# Side-chain swaps in a minibinder against ModE

The target was the DNA-binding transcriptional regulator ModE from Eubacteriales, possibly a single domain of it.

Target sequence: MEEKEETLRQKLRYDMRLRVSRTDHAFGPGVAELMEHVEETGSLSKGCKCMQMAYSKGWKILKRAEEDLGIPLVQGNRGGSNGGQTVLTPEGKEFLKRYRKFEQEVRAGADASFQKWFGTEEK

Starting minibinder, 68 residues: DDEEYVVTWTPEGPKVSGGDPEMAAKLNPLKQPLVSLLDANPYIEVKSVKVTKKGKLITIDIDVLLLN

Co-folded model of the target and the binder:
Amino acid sequence: MEEKEETLRQKLRYDMRLRVSRTDHAFGPGVAELMEHVEETGSLSKGCKCMQMAYSKGWKILKRAEEDLGIPLVQGNRGGSNGGQTVLTPEGKEFLKRYRKFEQEVRAGADASFQKWFGTEEK
Amino acid sequence: DDEEYVVTWTPEGPKVSGGDPEMAAKLNPLKQPLVSLLDANPYIEVKSVKVTKKGKLITIDIDVLLLN
């Protein structure tokens, strides 16, 4: 059992991260995941907690993405007992949807290439 | 071992840091299909494709620019 686990640990693996911007450093997996948690919870604070991310960092990465892309991604309600209520804007929902579709296409290509060149050793 | 190999492809050409040419050539097959896919998309321009290998993990970082 232990020897088989050591052999499996030698297997290569990969991760892919897609970032989309109009100028620089705008929208990547972190922003996308945070927006998804915000949509599920209605709260930026709770969304950040899901990612073990400080609230101030979550706010910063969202605002940086909005500035680069030139669209609003989230909007807040005026006062909630849980740190306010945050929802995605219509523009944010549409962009996240497009980003995930694009990411899925790119990941399919990366997965196929990785398996062809690195991940198909059976023996 | 913990050596990190980084190859970055940009419109100006490939850049290799911390690695040798043999590793860059070995990682290049990951880049070609991704660049071909991205170049077929008329709404984006590839800014860079960066492949990093550290131990058994390969990280592919893709940066694209949105075209208006």
């Amino acid at each position: 059992m232990e020897e088989k686990e050591e052999t499996l640990r030698q297997k290569l693996r990969y991760d892919m991260r897609l970032r989309v911007s109009r100028t620089d450093h705008a929208f990547g997996p972190g922003v996308a995941e945070l927006m998804e948690h915000v949509e599920e919870t209605g709260s930026l604070s709770k969304g950040c907690k899901c990612m073990q991310m400080a609230y101030s960092k979550g706010w910063k990465i969202l605002k940086r993405a909005e500035e680069d892309l030139g669209i609003p991604l989230v909007q807040g309600n005026r006062g909630g007992s849980n740190g306010g209520q945050t929802v995605l804007t219509p523009e944010g929902k549409e962009f996240l949807k497009r980003y995930r579709k694009f990411e899925q296409e790119v990941r399919a290509g990366a997965d196929a290439s990785f398996q062809k060149w690195f991940g198909t050793e059976e023996k | 071992d913990d050596e990190e190999y980084v190859v970055t492809w940009t419109p100006e050409g490939p850049k290799v840091s911390g690695g040798d040419p043999e590793m860059a050539a070995k990682l290049n097959p990951l880049k070609q299909p991704l660049v071909s896919l991205l170049d077929a998309n008329p709404y984006i321009e590839v800014k860079s494709v960066k492949v990093t290998k550290k131990g058994k993990l390969i990280t592919i970082d893709i940066d694209v620019l949105l075209l208006n």

All structures and binding effects described here were predicted by computation, and none was measured.

## Trial 1: I60D/V64S

Predicted affinity fell sharply when I60D/V64S was applied to the starting design, the first baseline. Both positions lay in the binder's fourth strand, which paired with a target strand through backbone hydrogen bonds. Binder Ile60 had rested against target Tyr14 and Met16, and binder Val64 against target Val20. The variant could not be placed reliably on the target, so its contacts were unknown. Putting a charge and a small polar group against largely nonpolar partners was a plausible cause, though the two effects could not be separated. The baseline stayed.

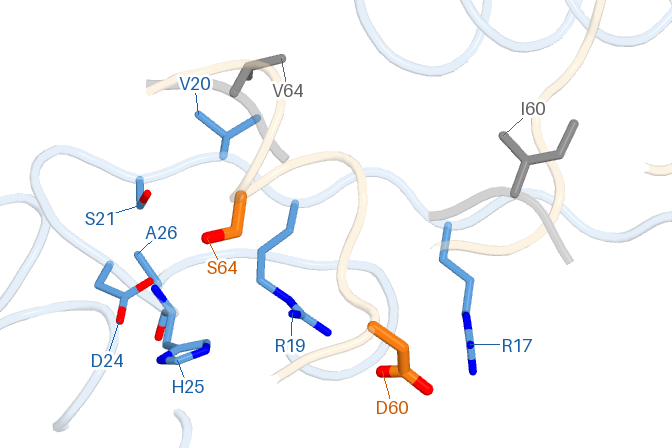
I60D/V64S laid onto the earlier design's pose near target Arg17, Arg19, Val20 and Ser21, with old side chains gray, new ones orange and target residues blue. Only one of the repeated predictions is pictured each time, with dashes for its possible hydrogen bonds; the discussion ignores those that don't recur across predictions.

## Trial 2: D63Q/L66Y

D63Q/L66Y left predicted affinity about where it was. On the fourth strand, binder Asp63 had formed a salt bridge with target Arg19, whereas Gln63 hydrogen-bonded to target His25. Binder Tyr66 lay against target Val20, Arg22 and Phe95, as the leucine had, and retained the backbone bond to target Ser21. Binder Asn68 added a backbone hydrogen bond with target Arg22. The salt bridge appeared replaceable, and position 66 seemed to have room for a ring. Neither swap was kept.

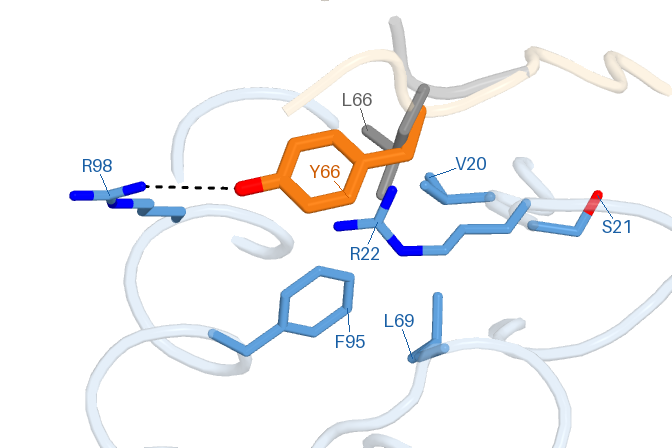
L66Y with target Val20, Ser21, Arg22 and Phe95.

## Trial 3: G19S/D39K

With G19S/D39K, predicted affinity rose by a large margin. Binder position 19 sat in a loop and position 39 in the helix, and neither held a steady contact with the target before or after. The contacts therefore did not explain the gain. Serine might have restrained a flexible loop, or the charge reversal might have improved longer-range electrostatics, but neither swap was tested alone. The pair became part of the baseline.

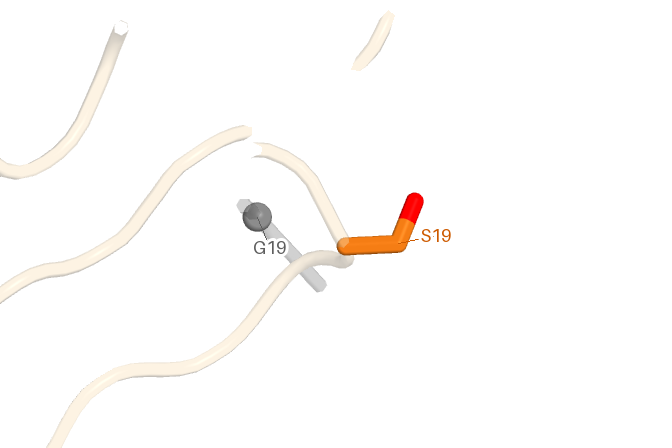
G19S, with the old binder laid onto the new pose and no target residue close enough to draw.

## Trial 4: L30K

The single swap L30K was computed to be unfavorable. From the binder's helix, Leu30 had reached target Ser113, Phe114 and Phe118, while lysine found no lasting partner. The surrounding contacts shifted too. Binder Lys26 and Gln32 picked up target Trp117, and binder Leu27 met target Phe118, but binder Pro29, Leu38 and Asn68 lost their respective contacts with target Trp117, Phe102 and Arg22. The aromatic patch probably suited a nonpolar side chain better than a charged one, which is costly to remove from water. Leu30 was retained.

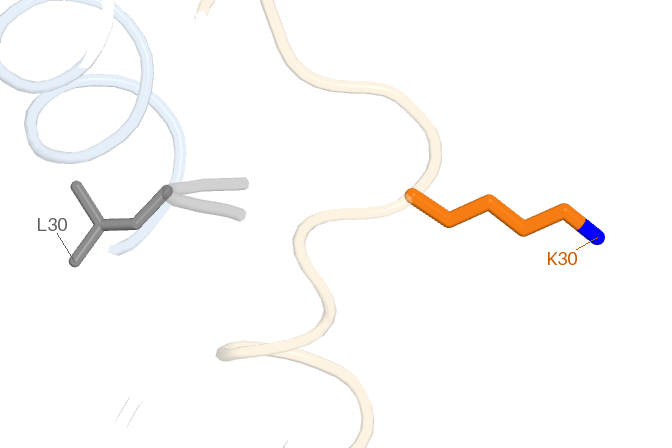
L30K, with the old binder laid onto the new pose and no target residue within drawing range.

## Trial 5: L34P/L66Q

L34P/L66Q brought a steep fall in predicted affinity. Binder Leu34 had touched target Ala110, a contact that proline did not maintain. One helical turn away, binder Leu30 lost target Ser113 and Phe114, consistent with proline distorting the helix. On the fourth strand, Gln66 preserved the backbone bond to target Ser21 but gave up the leucine's packing against target Val20 and Phe95, and binder Asn68 lost its hydrogen bond to target Arg22. Both helix and strand had shed nonpolar contacts, so either swap could have been responsible. Both were dropped.

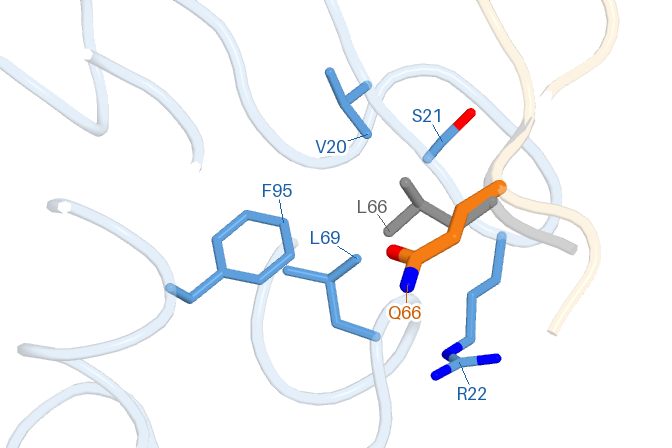
L66Q beside target Val20, Ser21, Arg22, Leu69 and Phe95.

## Trial 6: P33A

Predicted affinity rose with P33A. This residue of the binder's helix only grazed target Ser113, whether as proline or as alanine, so no new contact accounted for the change. A backbone effect seemed more likely. Proline lacks the amide hydrogen used in helical hydrogen bonding, and alanine may have steadied the stretch carrying binder Leu30 and Leu34. P33A joined G19S/D39K in the baseline.

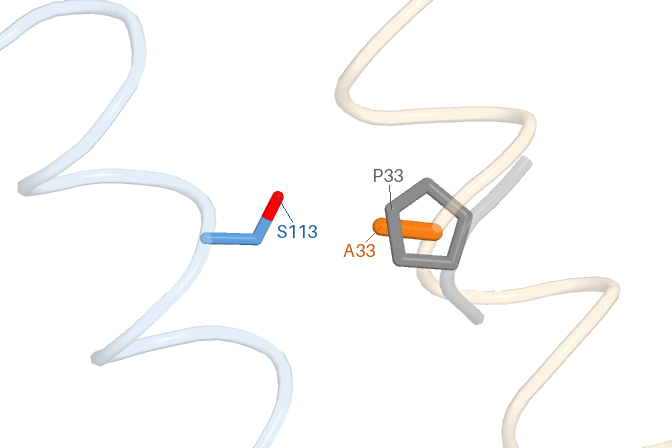
P33A next to target Ser113.

## Trial 7: P29A/K56N

The pair P29A/K56N was computed to be roughly neutral. In the binder's helix, Ala29 leaned on target Trp117 just as proline had, and Lys26 gained a contact with target Phe118. In the loop before the fourth strand, Asn56 exchanged the lysine's packing against target Gln10 for a hydrogen bond to target Arg13, while the backbone bond to that arginine persisted. Removing this proline, at least alongside K56N, did not repeat the benefit seen at position 33. The baseline was unchanged.

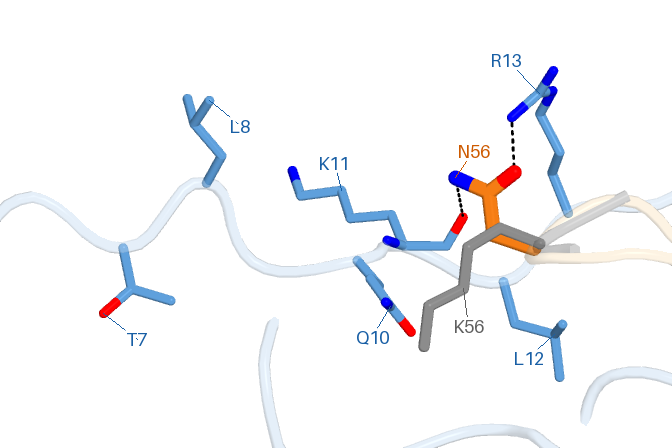
K56N among target Gln10, Lys11, Leu12 and Arg13.

## Trial 8: A24I/S36D

A24I/S36D was computed to be favorable. Both positions belonged to the binder's helix, and neither the old nor the new residues engaged the target consistently. Binder Lys26 gained packing against target Phe118, but the same contact had appeared in trial 7 without a net benefit, making it a weak explanation. An indirect effect on the helix was possible, with the share of each swap unknown. Both were carried into the baseline.

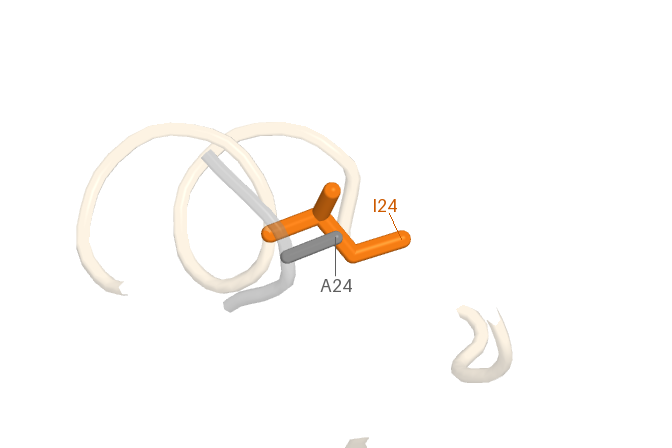
A24I, with no target residue near enough to be shown.

## Trial 9: A33S/I58M

Predicted affinity held about level after A33S/I58M. Binder Ser33 formed a hydrogen bond with target Ser113, which alanine had only brushed. On the fourth strand, Met58 preserved the isoleucine's backbone bonds and its packing against target Tyr14, Phe114 and Phe118, and it also reached target Leu12. Binder Asp61 gained a salt bridge with target Arg19, while binder Leu57 lost target Tyr14. The added contacts gave no net predicted advantage, perhaps because the polar groups had to shed water and methionine had to give up flexibility. The swaps were not adopted.

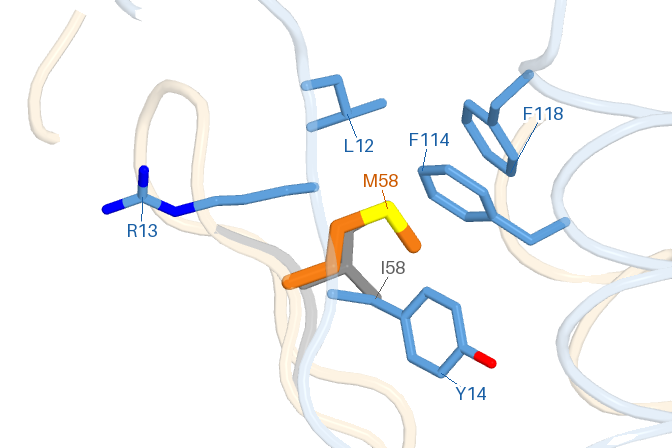
I58M with target Leu12, Arg13, Tyr14, Phe114 and Phe118.

## Trial 10: P29Y/L38R

A large fall in predicted affinity followed P29Y/L38R. Binder Tyr29 still lay against target Trp117, but Arg38 made no steady contact where leucine had covered target Phe102 and Val106. Along the same helix, binder Leu30 lost target Ser113 and Phe118, and binder Leu34 lost target Ala110. New contacts from binder Met23 to target Phe118 and from binder Leu37 to target Phe102 did not compensate. A charge facing a nonpolar patch was the likelier problem, although the bulky tyrosine could also have displaced the helix. The baseline stood.

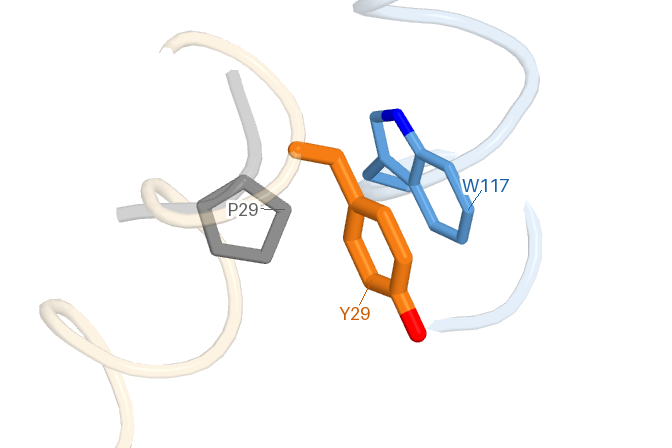
P29Y alongside target Trp117.

## Trial 11: L30M/L65A

L30M/L65A made little difference to predicted affinity. Binder Met30 stayed against target Phe114 and Phe118, though no longer against Ser113. On the fourth strand, Ala65 lost the leucine's contact with target Thr23 and only skimmed target Ser21 and Arg22. The salt bridge from binder Lys47 to target Asp24 also disappeared. Set beside L30K, the result suggested that position 30 needed nonpolar character more than leucine's exact shape, and that the contacts with the target's loop mattered less. Neither swap went forward.

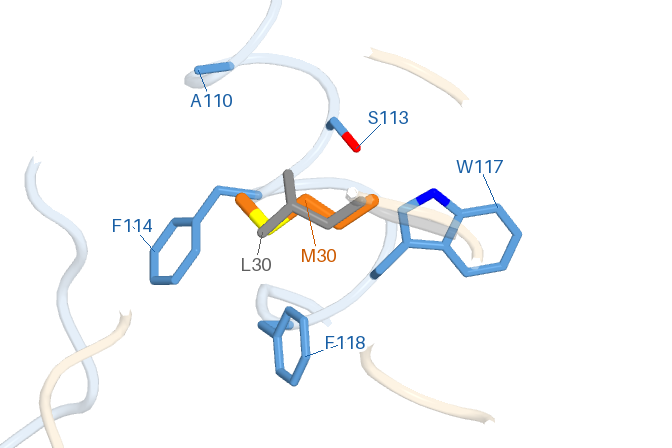
L30M near target Ser113, Phe114, Trp117 and Phe118.

## Trial 12: L57I

Predicted affinity was essentially unchanged by L57I. Binder Leu57, on the fourth strand, had lain against target Arg13 and Tyr14, whereas isoleucine made only glancing contact with target Leu12 and Arg13. Either that packing contributed little, or isoleucine's preference for strand conformations offset its loss. The baseline kept leucine.

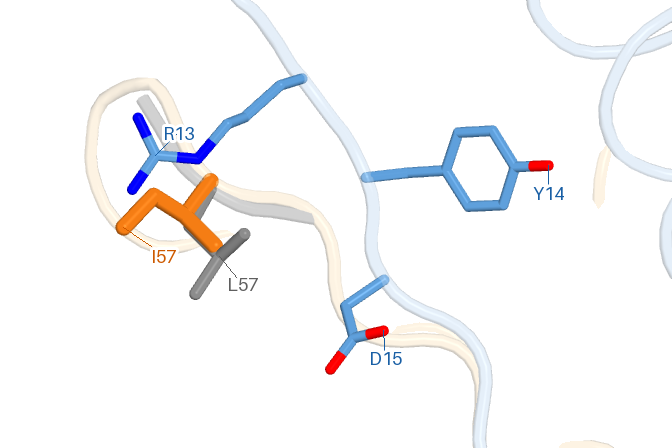
L57I beside target Arg13, Tyr14 and Asp15.

## Trial 13: P29A/T59S

P29A/T59S was computed to be neither clearly favorable nor unfavorable. Binder Ala29 again maintained the contact with target Trp117. On the fourth strand, Ser59 hydrogen-bonded to target Asp15, where threonine had lightly touched target Asp15 and Arg17, and elsewhere binder Leu38 lost target Val106. As in trial 9, a new hydrogen bond came without a net gain, possibly because water could satisfy the same groups. The pair was set aside.

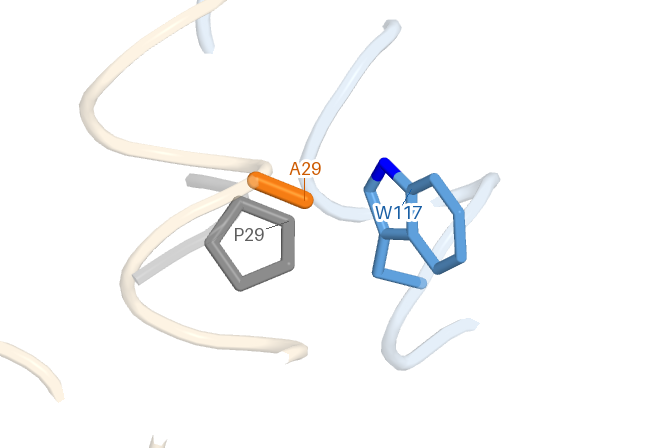
P29A next to target Trp117.

## Trial 14: L34W/I58E

L34W/I58E was computed to be strongly unfavorable. In the baseline, binder Leu34 had faced target Ala110 from the helix, and binder Ile58 had nestled among target Tyr14, Phe114 and Phe118 from the strand. No dependable pose emerged for the variant, so any explanation rested on the old contacts. Tryptophan may have been too large for the space over Ala110, and glutamate would have brought a charge into an aromatic cluster that had accepted methionine. Either might have sufficed, and both were discarded.

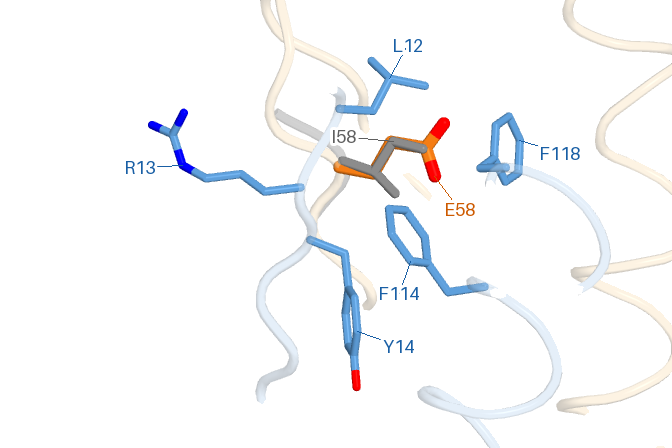
I58E laid onto the earlier design's pose, with target Leu12, Tyr14, Phe114 and Phe118.

## Trial 15: K56S/I60S

With K56S/I60S, predicted affinity stayed about the same. Binder Ser56 retained the backbone bond to target Arg13 but lost the lysine's packing against target Arg9 and Gln10. Binder Ser60 lost target Met16, yet still touched target Tyr14, added a hydrogen bond to it, and preserved the backbone pairing with target Asp15 and Arg17. Binder Leu38 and Leu57 lost target Phe102 and Tyr14, respectively.

Position 60 thus tolerated a small, neutral polar residue. This suggested that the fall in trial 1 had come from aspartate in particular, from V64S, or from both, more than from the mere absence of isoleucine. The baseline was not changed.

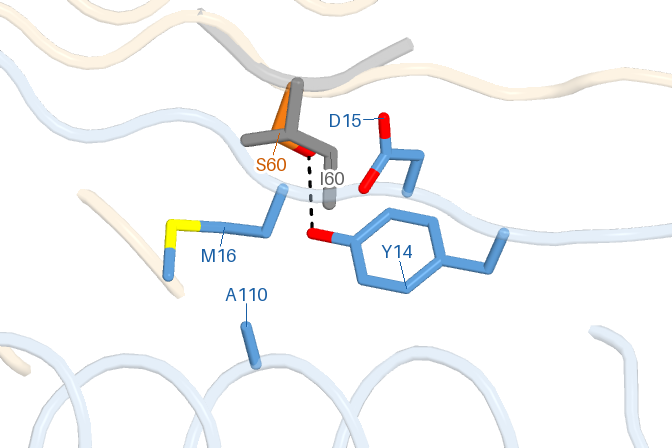
I60S with target Tyr14, Asp15, Met16 and Ala110.

## Trial 16: W9Y

W9Y produced no appreciable shift in predicted affinity. Position 9 lay in the binder's first strand, where neither ring had a sustained contact with the target. Binder Lys56 lost its packing against target Gln10, another hint that this loop contact was dispensable. Trp9 was retained.

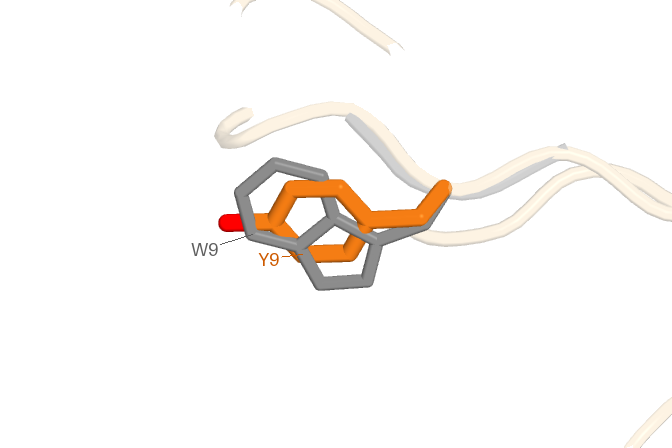
W9Y, with no target residue close enough to appear.

## The best design and what the predictions favored

The best design was the baseline set in trial 8, carrying G19S/A24I/P33A/S36D/D39K. Its predicted affinity was far above that of the start, and its interface was modelled with confidence.

Final sequence: DDEEYVVTWTPEGPKVSGSDPEMIAKLNPLKQALVDLLKANPYIEVKSVKVTKKGKLITIDIDVLLLN

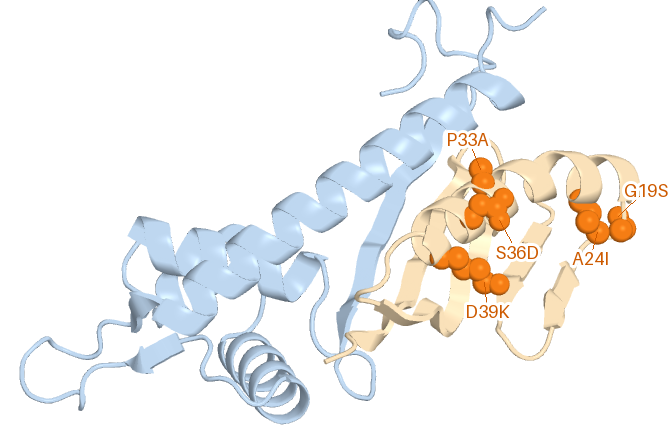
The whole final complex, with the target pale blue, the binder pale orange and the side chains that differ from the start as orange spheres.

The predictions favored a binder strand, running from Leu57 to Leu66, paired by its backbone with the target stretch from Arg13 to Ser21. Position 58 suited a nonpolar residue, isoleucine or methionine, against target Tyr14, Phe114 and Phe118. Position 66 accepted leucine or tyrosine against target Val20 and Phe95. Between them, binder Ile62, which was never varied, covered target Met16 and Leu18, and binder Val64 met target Val20 and Phe102. Binder positions 56, 57, 59, 63 and 65 tolerated the swaps tried, and position 60 tolerated serine.

They also favored a nonpolar face on the binder's helix: leucine or methionine at 30 against target Phe114 and Phe118, and leucines at 34, 37 and 38 across target Ala110, Val106 and Phe102. Proline or alanine served at 29 beside target Trp117, while alanine was preferred to proline at 33. The retained swaps all lay at positions with little or no target contact, so their predicted benefit was probably indirect.

The predictions argued against lysine at binder position 30 and, on the evidence of paired swaps only, against arginine at 38, acidic residues at 58 or 60, and proline or tryptophan at 34. Their partner swaps V64S, L66Q and P29Y also remained suspect. Overall, predicted affinity appeared to depend more on keeping charge off the target's nonpolar surface than on adding side-chain hydrogen bonds.